# Side-chain edits in a minibinder against shikimate kinase

The target is shikimate kinase from Leptospira biflexa serovar Patoc, an enzyme that phosphorylates shikimate on the route to aromatic amino acids.

Target sequence: MMNIILIGARGAGKSKVSRSLSKQSEIPVVSTDSVAVYETGGIPIPKFVENNGWKAFRELEYSILQKLQNANGIILDCGGGILFDLDESGNEVLSERKLDLLRKIGRIVYLERGIEELVEKVKGDKTRPDLSKITTYRSILEKRLPVYQEAAHFKLNLTKLSKEEAAEKILDWIGIKSKSI

Starting minibinder, 94 residues: SDIFIERLLNLLKEGARQNPDDASVIIPYFNVVRAAIKDKLHGVDFDEVDALVNRGIEKARRGEVTEESIEEFMKEMREIYERLAKELEEMKRQ

The site on the target combines nonpolar residues, including Pro28, Val29, Val30, Leu68 and Ile74, with the aromatic Tyr38 and the charged Arg19, Lys23, Glu26, Glu39 and Lys67. The binder's first helix lies against target Glu26 and Pro28, while its second reaches from target Lys67 past Tyr38 to Arg19.

All structures and shifts in binding described here come from computation, not experiment. Each design is built on and compared with the template, the best design so far. Residues belong to the binder unless identified as the target's.

## Arg7Trp + Arg34Met

Predicted affinity falls sharply. In the template, Arg7 of helix 1 hydrogen-bonds to the backbone of target Ser25 and Glu26, and Arg34 of helix 2 rests against target Tyr38. The edited binder cannot be placed reliably, so its contacts are unknown. Tryptophan cannot reproduce arginine's array of hydrogen-bond donors, a plausible cause, although the two edits are not separated.

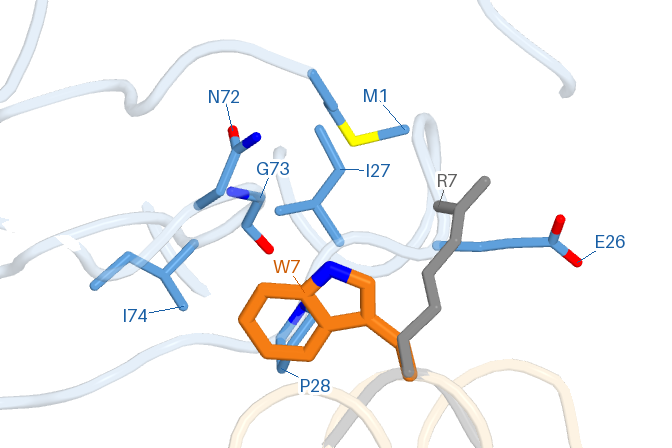
Arg7Trp overlaid on the template's pose, with the old side chain in gray, the new in orange, and target residues including Met1, Glu26 and Pro28 in blue. These views use one predicted model apiece and draw its polar contacts as dashes; the discussion ignores those that don't recur across predictions.

## Phe4Val + Leu8Arg

This pair brings a large fall in predicted affinity. Phe4 and Leu8, a turn apart on helix 1, both lie against target Pro28 in the template, and no dependable pose emerges once they are replaced. Shrinking one side chain and putting a charge on the other probably spoils the nonpolar cover over the proline ring.

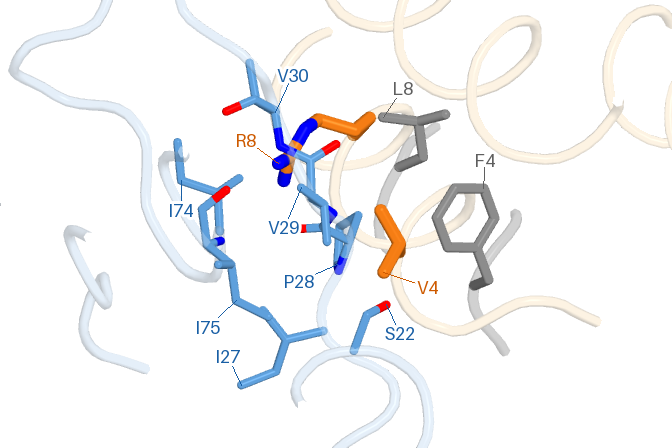
Phe4Val + Leu8Arg overlaid on the template's pose, near target Pro28, Val30 and Ile74.

## Ala36Ser

Predicted affinity rises, and this design becomes the template. Ala36, on helix 2, only grazes target Val29, whereas serine forms a hydrogen bond to that residue's backbone. The added hydroxyl appears to satisfy a polar group on the target's strand while demanding little extra room.

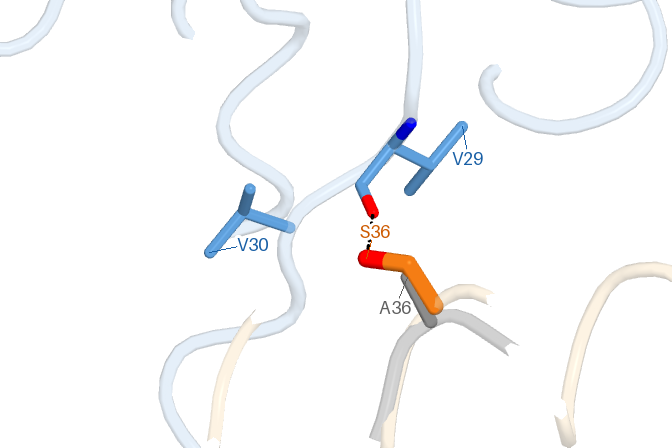
Ala36Ser beside target Val29 and Val30.

## Ile3Lys + Arg7Asp

Predicted affinity falls, so the template stands. Lys3 lies against target Glu26, as isoleucine does. Asp7, however, gives up arginine's hydrogen bonds to the backbone of target Ser25 and Glu26, loses target Met1 and scarcely reaches target Pro28. A short carboxylate cannot donate to backbone carbonyls, which makes position 7 the likelier source of the loss.

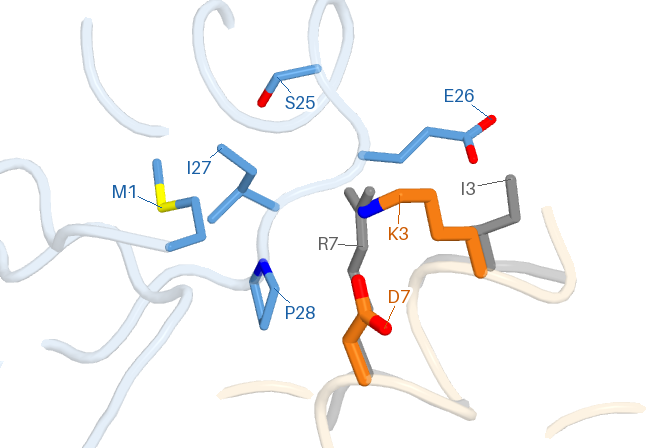
Ile3Lys + Arg7Asp with target Met1, Ser25, Glu26 and Pro28.

## Pro28Arg + Lys38Leu

The result is a steep fall in predicted affinity, and neither edit is kept. Pro28 of the binder's helix 2 touches target Glu39 and Lys67. Arginine adds a salt bridge to target Glu39 and hydrogen bonds to target Ser63, but brings its positive charge close to target Lys67. Leu38 stays against target Tyr38 without lysine's hydrogen bond.

Repulsion and the missing bond may outweigh the gains, which include contacts from Ser24 and Val25 to target Lys67. More contact need not mean a more favorable interface.

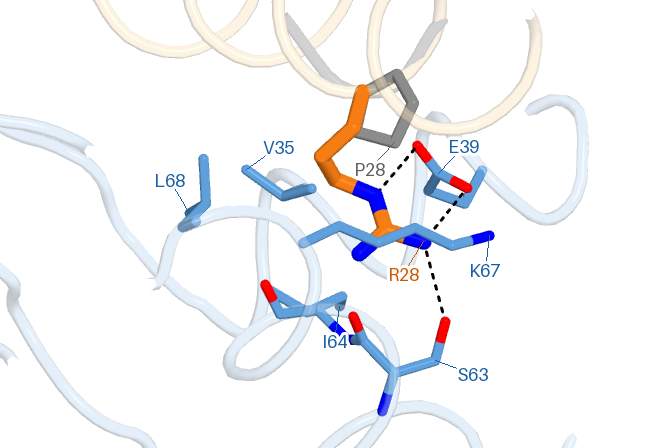
Pro28Arg among target Glu39, Ser63, Ile64 and Lys67.

## Lys40Tyr + Leu88Tyr

With two new tyrosines, predicted affinity rises, and both are carried forward. Neither original residue has a lasting contact with the target. Tyr40, on helix 2, now lies against target Ser22 and Lys23, and its backbone hydrogen-bonds to that lysine. Tyr88 bonds to the same lysine from helix 4, and His42 settles against target Arg19. The gain probably reflects this extension of the interface, though each tyrosine's share is unknown.

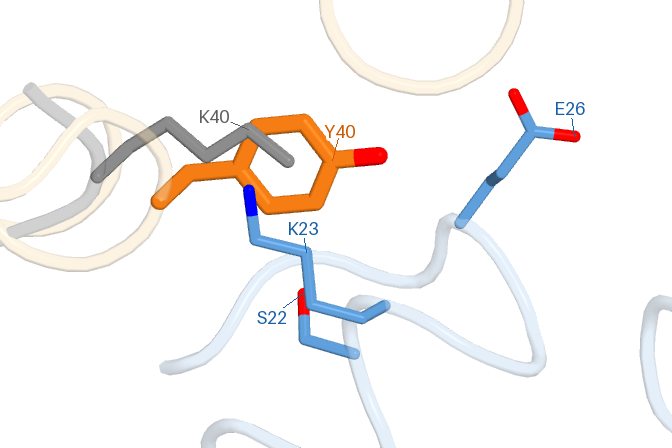
Lys40Tyr next to target Ser22, Lys23 and Glu26.

## Phe4Lys + Leu8Val

Predicted affinity falls far below that of the template, which is retained. Lys4 keeps phenylalanine's contact with target Glu26 but loses target Pro28, which the smaller Val8 still touches. Elsewhere, the hydrogen bonds from Arg7 to target Ser25 and from Ser36 to target Val29 disappear, and Tyr40 leaves target Ser22. Bulky nonpolar residues over the proline may therefore help to seat both helices.

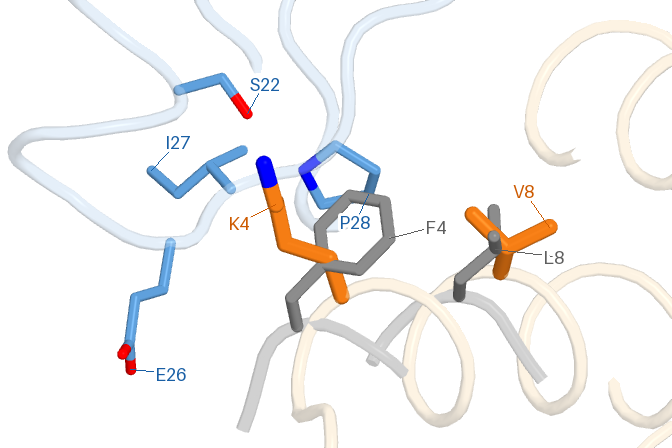
Phe4Lys + Leu8Val facing target Ser22, Glu26, Ile27 and Pro28.

## Pro28Leu + Asp39His

Here predicted affinity rises, and both edits join the template. Leu28 keeps proline's partners and also reaches target Val35, Ile64 and Leu68, a nonpolar group suited to leucine. His39 trades aspartate's salt bridge with target Arg19 for packing against target Ser15, Arg19 and Val29, with new hydrogen bonds to target Ser18 and the arginine's backbone.

Val25 also meets target Lys67, while Val32 leaves target Leu68 and Tyr88 loses its hydrogen bond. Either edit, or both, could account for the net gain.

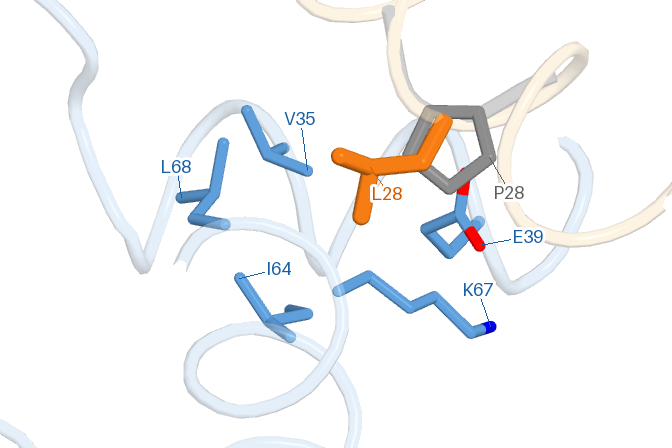
Pro28Leu among target Val35, Glu39, Ile64, Lys67 and Leu68.

## Phe4Trp + His39Asn

Predicted affinity is essentially unchanged, and the template stays. Trp4 preserves phenylalanine's contacts with target Glu26 and Pro28 and adds a hydrogen bond to target Ser22. Asn39 reduces histidine's network to a hydrogen bond with target Arg19, while Leu11 and Tyr88 lose contact with target Pro28 and Lys23, respectively. Both edits may be tolerated, or a gain at one may offset a loss at the other.

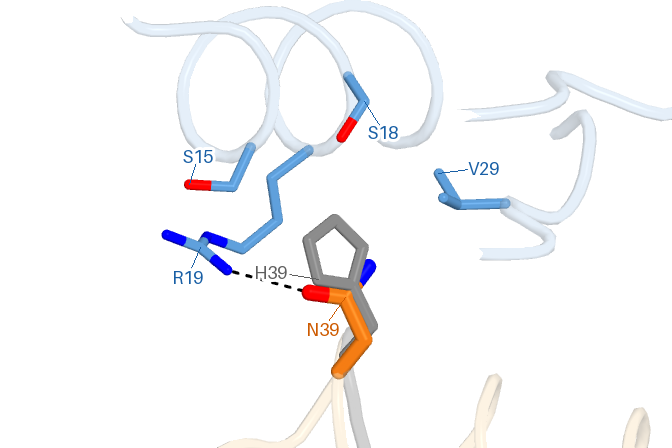
His39Asn with target Ser15, Ser18, Arg19 and Val29.

## Ile3Arg + Arg34Val

Predicted affinity holds about level, so the pair is not adopted. Arg3 keeps isoleucine's contact with target Glu26 and adds a hydrogen bond through its own backbone. Val34 takes over arginine's contact with target Tyr38, although Lys38 no longer packs against that ring. Neither edited position seems to require its original side chain.

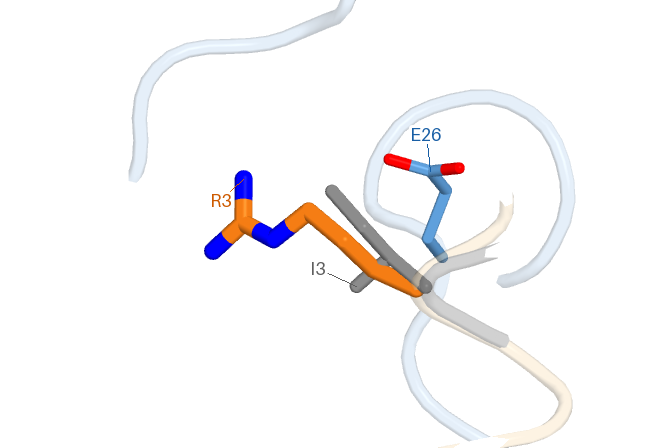
Ile3Arg beside target Glu26.

## His42Trp

There is no clear change in predicted affinity, and histidine remains. From this loop position, either ring lies against target Arg19. The larger indole finds no additional partner, which may be why its extra surface brings no benefit.

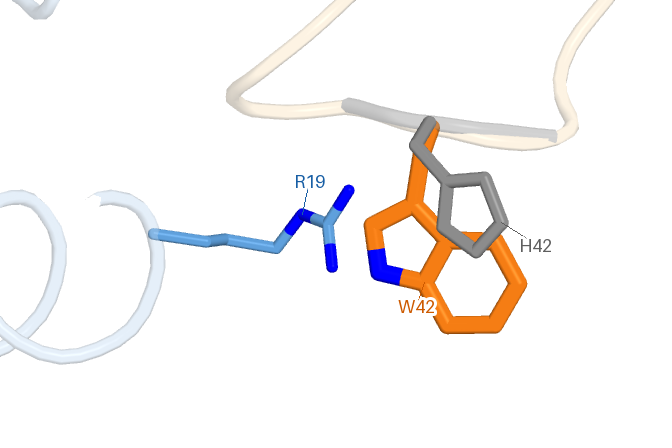
His42Trp beside target Arg19.

## Leu28Ser

Predicted affinity stays about the same, and the template keeps leucine. Serine gives up target Val35, Ile64 and Leu68 but still touches target Lys67, and it hydrogen-bonds to target Glu39 as Asn31 ceases to do so. Ser24 gains a hydrogen bond to target Lys67, Tyr29 meets target Ala71, and Val32 returns to target Leu68. These adjustments may compensate, suggesting that leucine's broad packing is only one way to serve this patch.

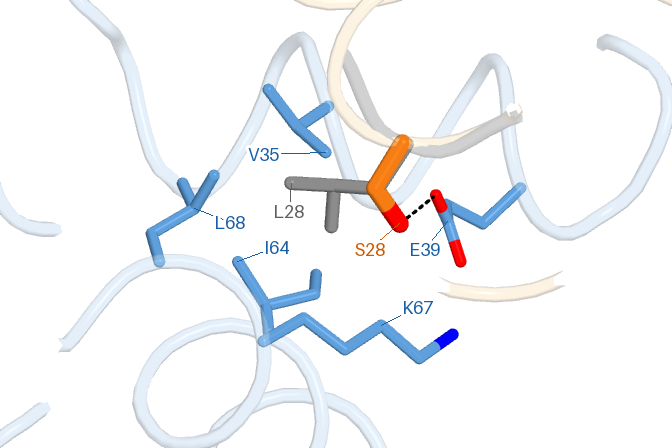
Leu28Ser among target Val35, Glu39, Ile64, Lys67 and Leu68.

## Arg34Ile

The edit leaves predicted affinity much as it is and is not carried forward. Isoleucine lies against target Tyr38 as arginine does, while Lys38 and His42 lose their packing against target Tyr38 and Arg19, respectively. Position 34 apparently needs no charge, which points to Arg7Trp as the likelier cause of the fall with Arg7Trp + Arg34Met.

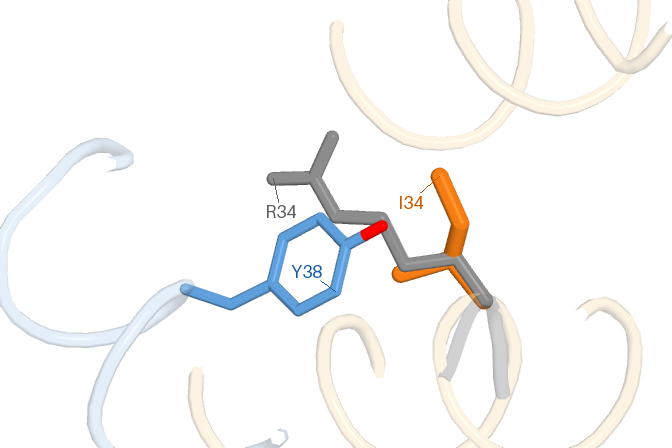
Arg34Ile next to target Tyr38.

## Ile3Leu + Ile5Phe

Predicted affinity hardly moves, and the template is unaltered. Leu3 touches target Glu26, like every side chain tried at that position. Position 5, also on helix 1, has no persistent target contact as either isoleucine or phenylalanine, so the interface has little apparent reason to respond.

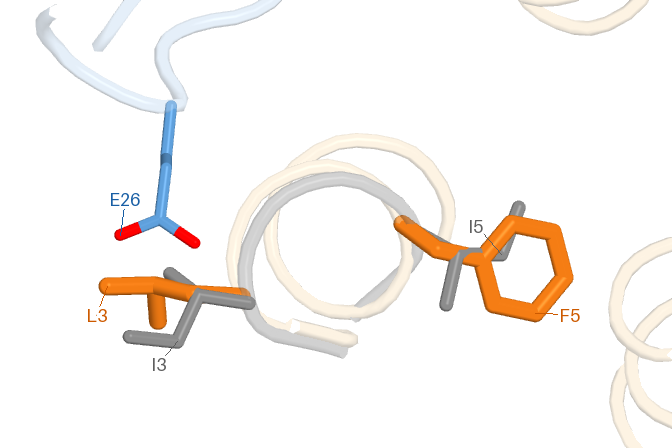
Ile3Leu + Ile5Phe shown with target Glu26.

## Asp50Leu

In predicted affinity this design roughly matches the template, which it does not replace. Position 50, on helix 3, only brushes target Tyr38 with either side chain. Lys38 loses both its hydrogen bond and its packing with that tyrosine, suggesting that these contacts are dispensable and that the missing bond alone is unlikely to explain the fall with Pro28Arg + Lys38Leu.

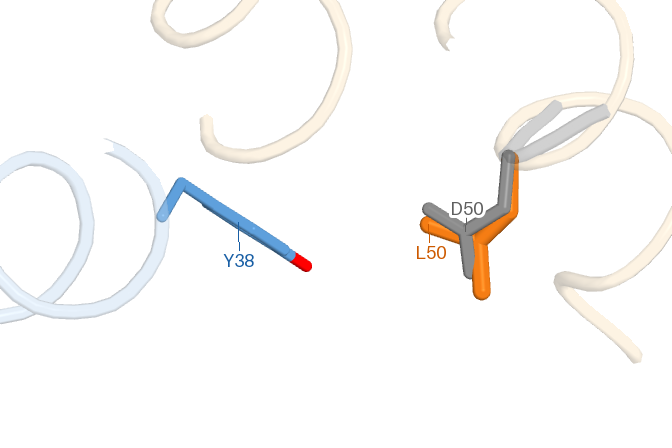
Asp50Leu near target Tyr38.

## The resulting design

The best design overall is the template established by Pro28Leu + Asp39His. Relative to the start it carries Pro28Leu + Ala36Ser + Asp39His + Lys40Tyr + Leu88Tyr. Its predicted affinity is far higher, and its interface is modelled with confidence.

Final sequence: SDIFIERLLNLLKEGARQNPDDASVIILYFNVVRASIKHYLHGVDFDEVDALVNRGIEKARRGEVTEESIEEFMKEMREIYERLAKEYEEMKRQ

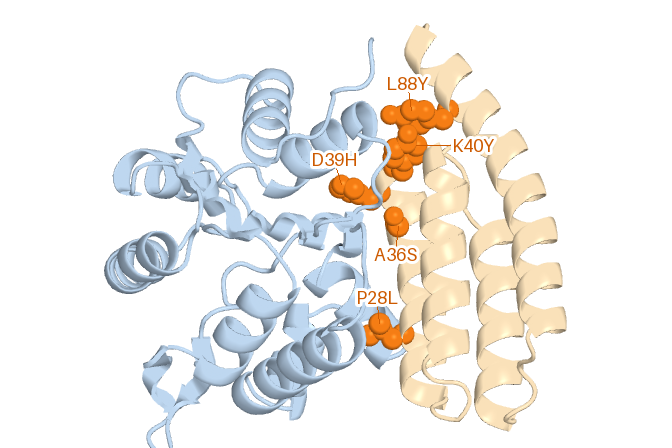
The whole final complex, with the target in pale blue, the binder in pale orange and the side chains that differ from the start as orange spheres.

## What this target asks of a binder

On helix 1, the predictions favor large nonpolar side chains at positions 4 and 8 over target Pro28, together with Arg7 donating hydrogen bonds to the nearby target backbone. On helix 2, they favor a small hydroxyl at position 36 for the backbone of target Val29, the only gain traced to a single edit.

Tyr40 and Tyr88 are favored as a pair around target Lys23. So are Leu28, by target Ile64 and Leu68, and His39, by target Ser18 and Arg19, although serine does about as well at 28, as does asparagine at 39 alongside Trp4. Positions 3, 5, 34, 42 and 50 accept some substitution with little predicted effect.

The predictions argue against replacing Arg7, against combining a charge with a smaller side chain at positions 4 and 8, and against placing Arg28 near target Lys67, at least together with Leu38. Each of these cautions rests on paired edits, so the part played by any one residue remains an inference.